# Mutating a nanobody against a putative Se/S carrier protein

The target was a putative Se/S carrier protein-like domain-containing protein from Campylobacterota.

Target sequence: MRGYFLLFTTSSALYAHELLGEIEAYKVSLVPTPREFSSDCGMAVYIEGEEIETAMHCLDEHRIEYEFKSVS

Starting nanobody, numbered sequentially along the chain: EVQLVESGGRLVRTGGSLRLSCAASGRTDSLFYVGWFRQAPGKEREVVAAIRWSIGKTWHADFVKGRFTISRDNAKNTVYLQMNSLKPEDTAVYYCAAPTGRSRSGGDFEYWGQGTQVTVSS

A model of the two together, with the target as the first chain:
Amino acid sequence: MRGYFLLFTTSSALYAHELLGEIEAYKVSLVPTPREFSSDCGMAVYIEGEEIETAMHCLDEHRIEYEFKSVS
Amino acid sequence: EVQLVESGGRLVRTGGSLRLSCAASGRTDSLFYVGWFRQAPGKEREVVAAIRWSIGKTWHADFVKGRFTISRDNAKNTVYLQMNSLKPEDTAVYYCAAPTGRSRSGGDFEYWGQGTQVTVSS
Repeated sequence: MRGYFLLFTTSSALYAHELLGEIEAYKVSLVPTPREFSSDCGMAVYIEGEEIETAMHCLDEHRIEYEFKSVS
Repeated sequence: EVQLVESGGRLVRTGGSLRLSCAASGRTDSLFYVGWFRQAPGKEREVVAAIRWSIGKTWHADFVKGRFTISRDNAKNTVYLQMNSLKPEDTAVYYCAAPTGRSRSGGDFEYWGQGTQVTVSS
């Protein structure tokens, strides 16, 4: 499972990256949003793991607004 | 309300080092992240590094890893950016910035310094 969480602000992208980085099951990176997913420049959280539901639950609990784009 | 003032930008040669300072004043006890951003002529502003104000947890952009280090002086309400192995592409105006509070999940960086110019000559 690989994909990108698209965040709407740099602050939320930094926070999402921090929170998800504490979850041992995930590899995460804070990267510029790939152009194929957004016409606006911004930051995204790239994530690798067995499943994404735990990550989504984590962001939802912290009221972080996102859009998820799978790459596999 | 928080005020941020950058200092330390100057002309340096390729391979050189420079430390930028960001002095925070006002209501600093509620700061969440403090970040360094940069903007080169004709380019979009980009985040370089960030630090969690209260716990000191750091993040660095890949294009500066191993060369730049963000840090905080707990006693002085000051954040630093140590820049080593400088390259001409590091030439930019560097800004210190902060969002308000961790509960602003939809908010953006709201407080900005005036910027300090870093110029790296070949």

All structures and effects on binding were predicted by computer rather than measured.

## S105R

The CDR3 mutation S105R left the modelled interface essentially unchanged. Serine had only grazed target S12 and R63, and arginine kept just the marginal contact with R63. The starting nanobody remained the current lead.

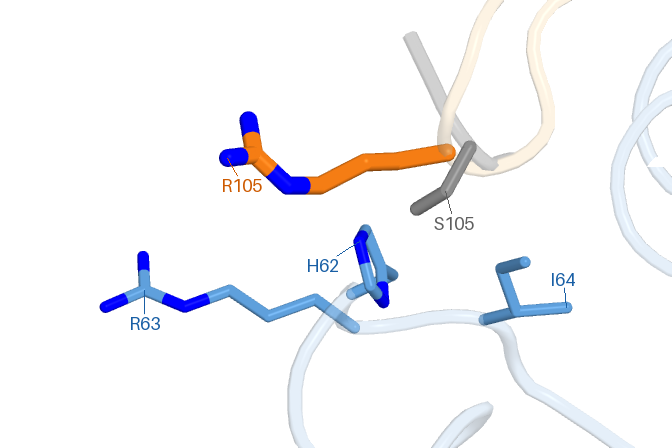
S105R beside target H62, R63 and I64, with the old side chain gray, the new one orange and target residues blue. Each close-up shows one of several predicted models, with close polar atoms joined by dashes; the text follows the consensus of the predictions, so the two can differ.

## R52Y and D108S

With R52Y in CDR2 and D108S in CDR3, the modelled interface deteriorated sharply. Binder R52 had formed a salt bridge with target E18, while binder D108 had rested against target T9. Tyrosine cannot replace that charge pairing, but the variant had no reliable pose, and neither mutation could be blamed alone.

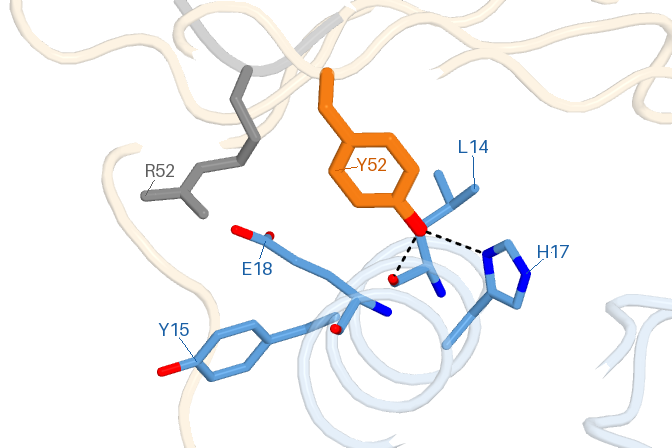
R52Y with target L14, Y15, H17 and E18.

## F109W

The modelled interface deteriorated when F109W was made in CDR3. Phenylalanine had fitted against target T10, S11 and L14. The larger indole may have been too bulky for this helical patch, although the variant could not be placed with confidence.

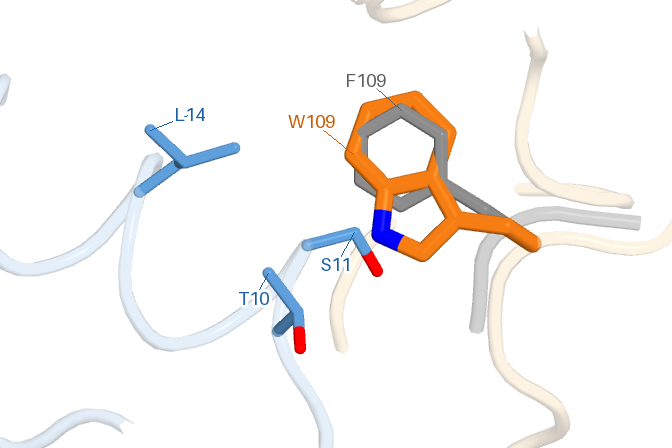
F109W with target T10, S11 and L14.

## K57N

K57N, in CDR2, made little difference to the modelled interface. Lysine had lain against target E18 and formed a salt bridge with E22. Asparagine instead hydrogen-bonded to E18, and binder W59 gained contact with target M43, which perhaps offset the lost charge pair.

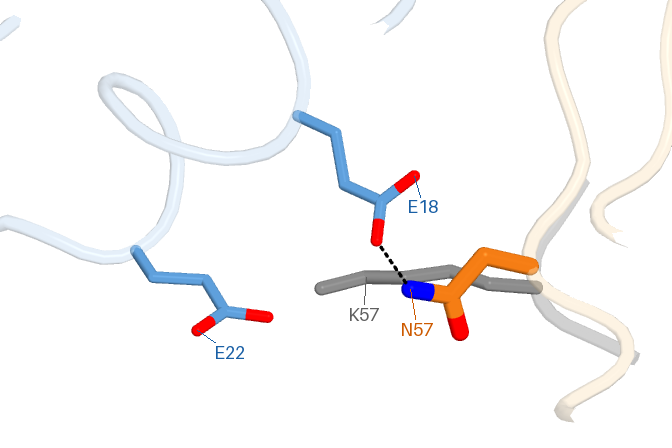
K57N with target E18 and E22.

## S105V

With S105V in CDR3, the modelled interface held steady. Valine only brushed target R63, and a new hydrogen bond from the backbone of binder G106 to target T9 brought no evident benefit.

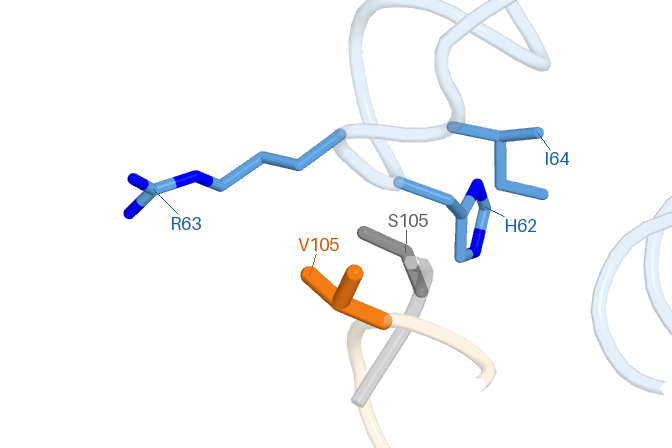
S105V with target H62, R63 and I64.

## S105Y

S105Y put an aromatic ring at the same position, and the modelled interface stayed much as it was. Despite its size, tyrosine scarcely reached target R63, suggesting a position on the open rim of the site.

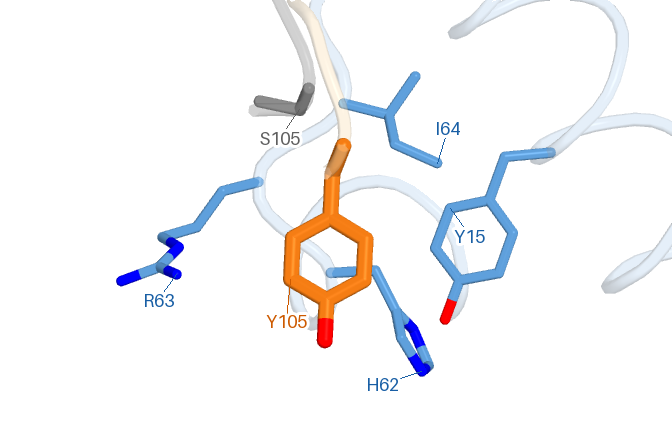
S105Y with target Y15, H62, R63 and I64.

## Y33I

The CDR1 mutation Y33I caused the modelled interface to deteriorate severely. Tyrosine had packed against target L14 and Y15 and hydrogen-bonded to E18 and the L14 backbone. No dependable pose emerged with isoleucine, plausibly because it lacks both the ring and the hydroxyl.

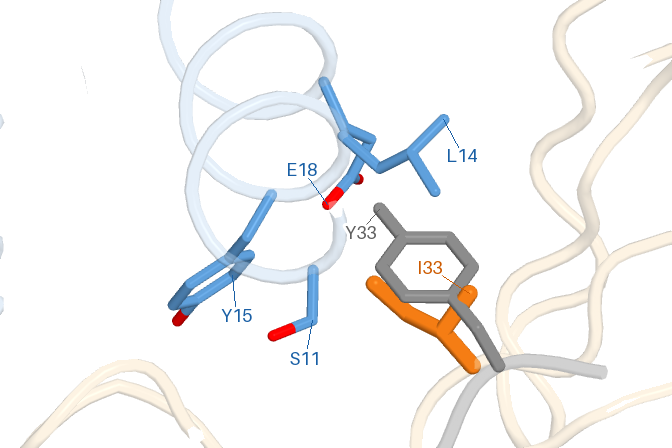
Y33I with target S11, L14, Y15 and E18.

## S105A

The modelled interface was largely indifferent to S105A in CDR3. Alanine settled against target Y15 in place of serine's glancing contacts with S12 and R63. Side-chain identity seemed to matter little here, and the starting nanobody was still the current lead.

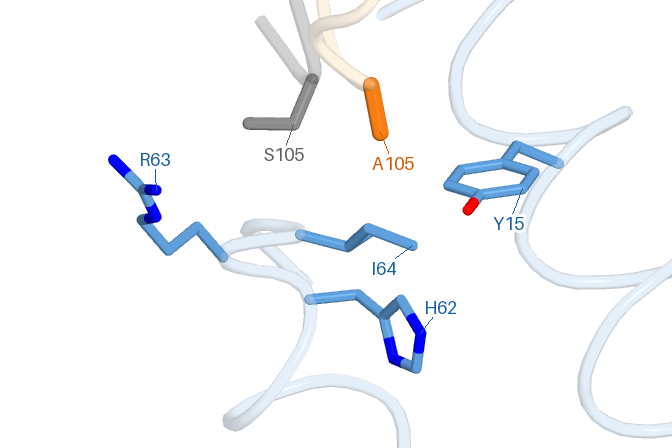
S105A with target Y15, H62, R63 and I64.

## P99V

With P99V in CDR3, the modelled interface improved greatly, and this variant became the current lead. Valine sat against target S11 as proline had, so the new contacts lay elsewhere: binder Y33 hydrogen-bonded to the backbone of target Y15, and binder D108 to that of target S11. Proline restricts backbone geometry, and replacing it may have let the surrounding residues seat better.

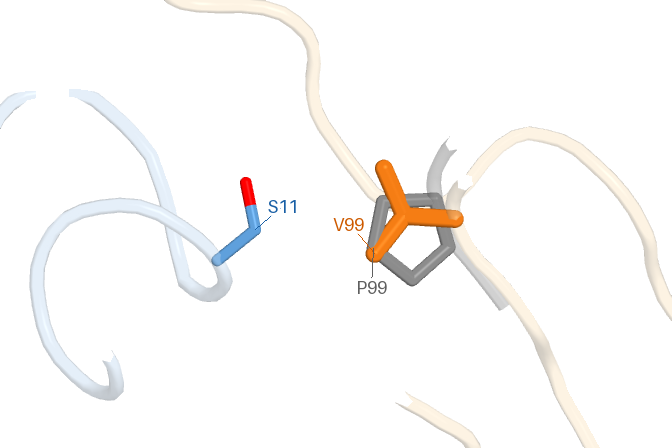
P99V with target S11.

## F109Y

F109Y added a hydroxyl in CDR3, and the modelled interface deteriorated markedly. Whereas phenylalanine had contacted target T10, S11 and L14, tyrosine found no stable partner, and the nanobody shifted. Binder V47 and A50 left target T10 and L14, respectively, and binder Y33 lost its bond to the target Y15 backbone.

New contacts did not compensate: binder F37 met target M43, binder V47 met target L30, and binder E44 formed a salt bridge with target R35. Together with F109W, this suggested a snug site intolerant of added bulk or polarity.

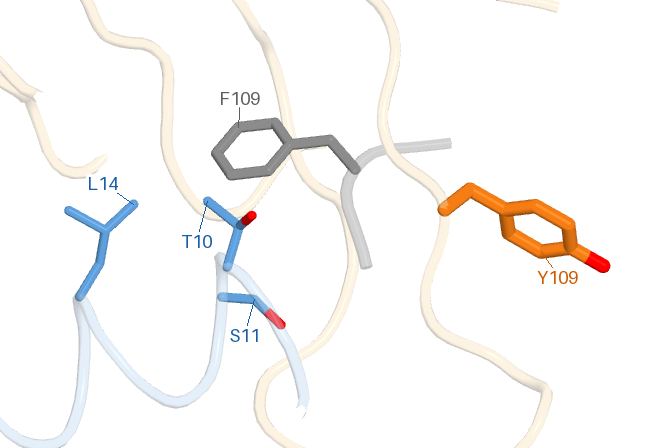
F109Y with target T10, S11 and L14.

## F32P

After F32P in CDR1, the modelled interface deteriorated greatly. Phenylalanine had leaned on target Y15, and the variant's pose was uncertain. Loss of aromatic packing, distortion of the loop by proline, or both could have been responsible.

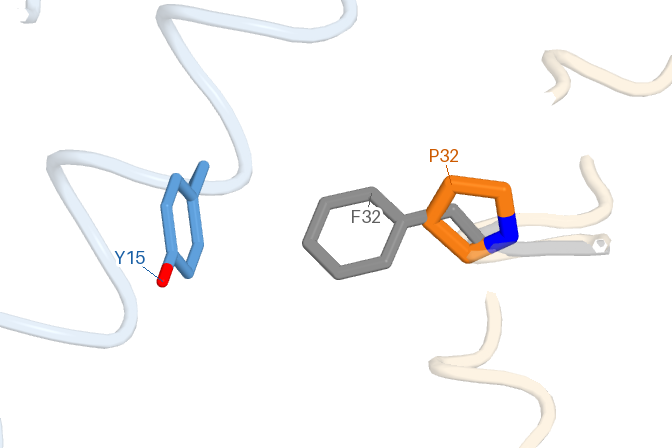
F32P with target Y15.

## G107Y

The CDR3 mutation G107Y had no appreciable effect on the modelled interface and was not kept. The residue retained its backbone hydrogen bond to target S11 and added one to T9, while binder S105 gained contact with target E65. Because position 107 interacted through its backbone, the added ring probably mattered little.

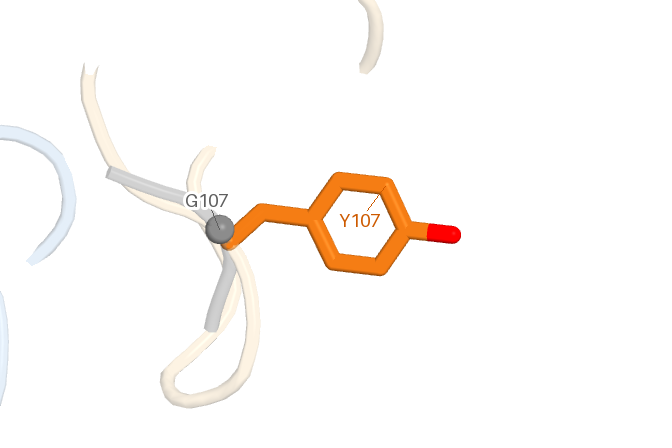
G107Y, with no target residue near enough to be drawn.

## R102S and S103K

When R102S and S103K were combined in CDR3, the modelled interface improved, and both joined P99V in the current lead. Position 102 had no persistent target contact before or after. Serine 103 had rested on target Y15, whereas lysine only skimmed target S11.

The neighbouring binder R104 now packed against and hydrogen-bonded to target Y15, bonded through its backbone to target S11, and no longer lay near the like charge of target R63. This rearrangement probably explained the gain, which could not be assigned to either mutation alone.

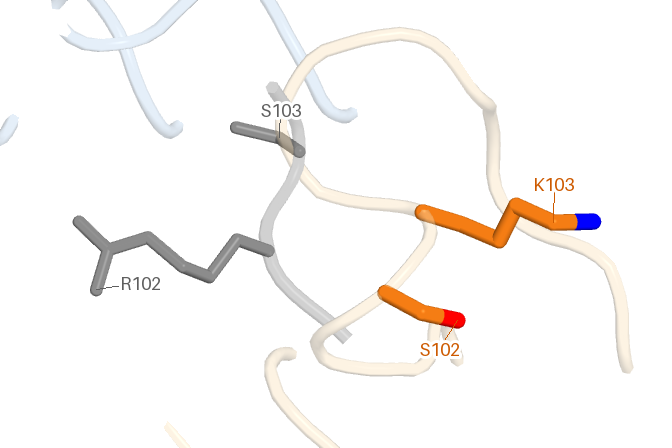
R102S and S103K, with the old binder laid onto the new pose and no target residue near enough to be drawn.

## G106R

The modelled interface improved with G106R in CDR3, which was added to the current lead. Glycine had made no lasting target contact. Arginine lay against target R63 and E65 and formed a salt bridge with E65, so its length and positive charge apparently extended the interface to an available acidic partner.

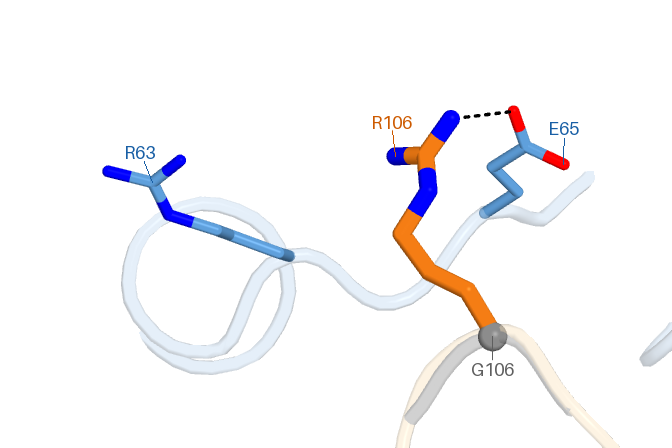
G106R with target R63 and E65.

## D108H

D108H, in CDR3, made the modelled interface deteriorate. Histidine preserved the packing against target T9 but lost aspartate's hydrogen bonds to the backbone of T10 and S11. A compact carboxylate is well suited to the exposed amides at the start of a helix, which may explain the preference. Added contact between binder W59 and target M43 did not make up the loss.

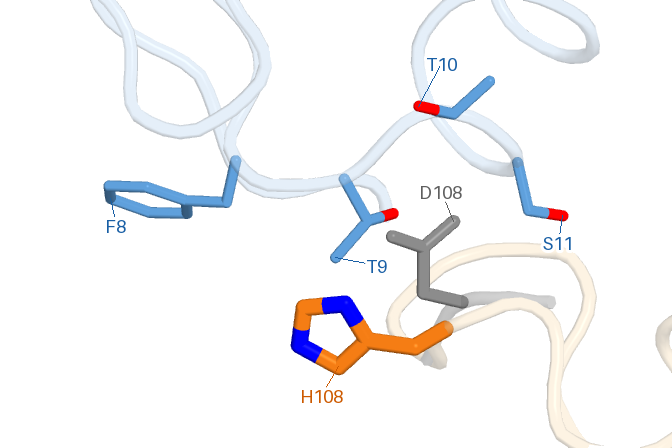
D108H with target F8, T9, T10 and S11.

## Y33K

With Y33K in CDR1, the modelled interface deteriorated steeply. Tyrosine had packed against target L14 and Y15 and hydrogen-bonded to their backbones and to E18. Lysine might in principle pair with E18, but no trustworthy pose was found. As with isoleucine, the missing ring and hydroxyl were the likely cause.

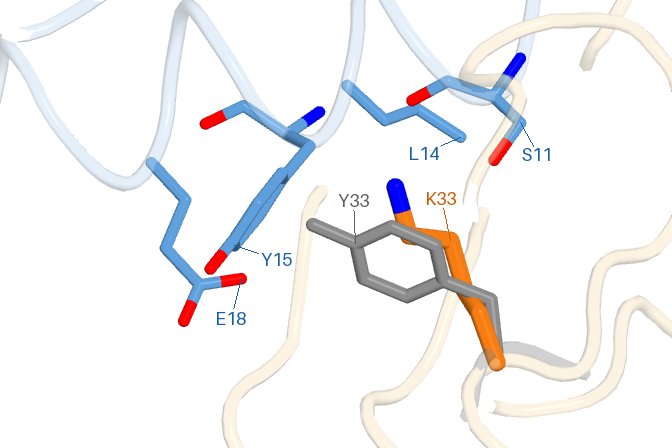
Y33K laid onto the earlier design's pose, with target S11, L14, Y15 and E18.

## R104F and D108Y

R104F and D108Y were made together in CDR3, and the modelled interface deteriorated drastically. At 104, phenylalanine kept the packing with target Y15 and the backbone bond to S11, and gained a backbone-to-backbone bond with S12, but lost arginine's hydrogen bond to Y15. At 108, tyrosine still touched target T9 but lost the bonds to the T10 and S11 backbone.

Nearby, binder S105 lost its bond to the target H62 backbone and binder R106 left target R63, although the binder G107 backbone gained a bond to target S11. The losses at 108 echoed D108H, but this variant did not separate the two mutations.

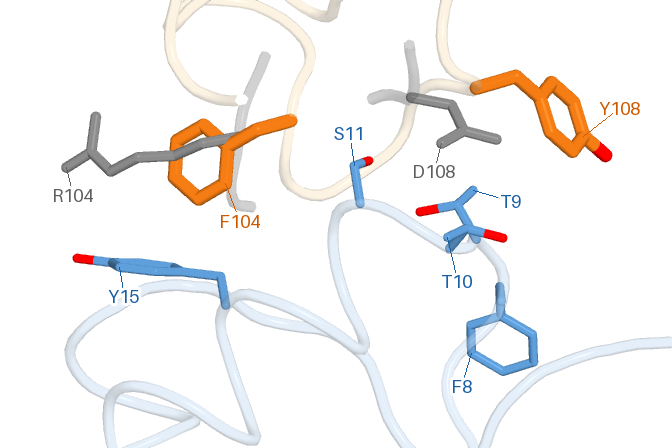
R104F and D108Y with target F8, T9, T10, S11 and Y15.

## The resulting design

The best design carried P99V, R102S, S103K and G106R. Its modelled interface was confidently predicted and greatly improved over the start.

Final sequence: EVQLVESGGRLVRTGGSLRLSCAASGRTDSLFYVGWFRQAPGKEREVVAAIRWSIGKTWHADFVKGRFTISRDNAKNTVYLQMNSLKPEDTAVYYCAAVTGSKRSRGDFEYWGQGTQVTVSS

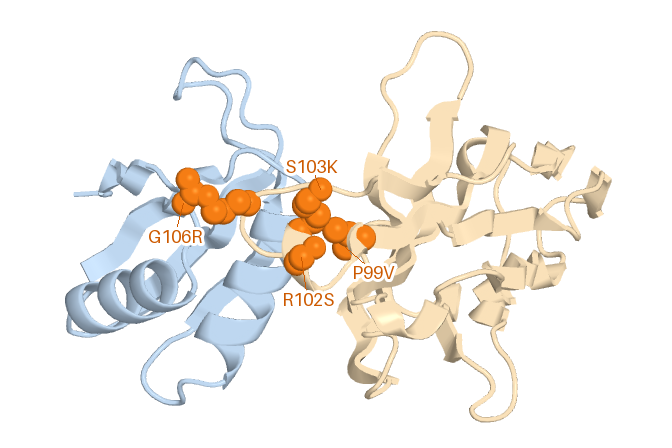
The final complex, with the target pale blue, the binder pale orange and the side chains from P99V, R102S, S103K and G106R as orange spheres.

## What this target wants from a binder

The predictions favored aromatic side chains against the target helix spanning T10 to E18: binder F32 on Y15, binder F109 on T10, S11 and L14, and binder Y33 combining packing with hydrogen bonds to L14, Y15 and E18. Binder F37, V47, A50 and W59 supplied further packing but were never mutated.

Around this core, the favored design paired binder D108 with the backbone of target T10 and S11, and binder R52 and R106 with target E18 and E65, respectively. Valine was preferred to proline at 99, and the S102 and K103 pair was favored, probably for the way binder R104 then met target Y15. Binder positions 57, 105 and 107 tolerated the substitutions tried.

The predictions argued against enlarging F109, replacing Y33 with an aliphatic or basic residue, putting proline at 32, or exchanging the carboxylate at 108 for a ring.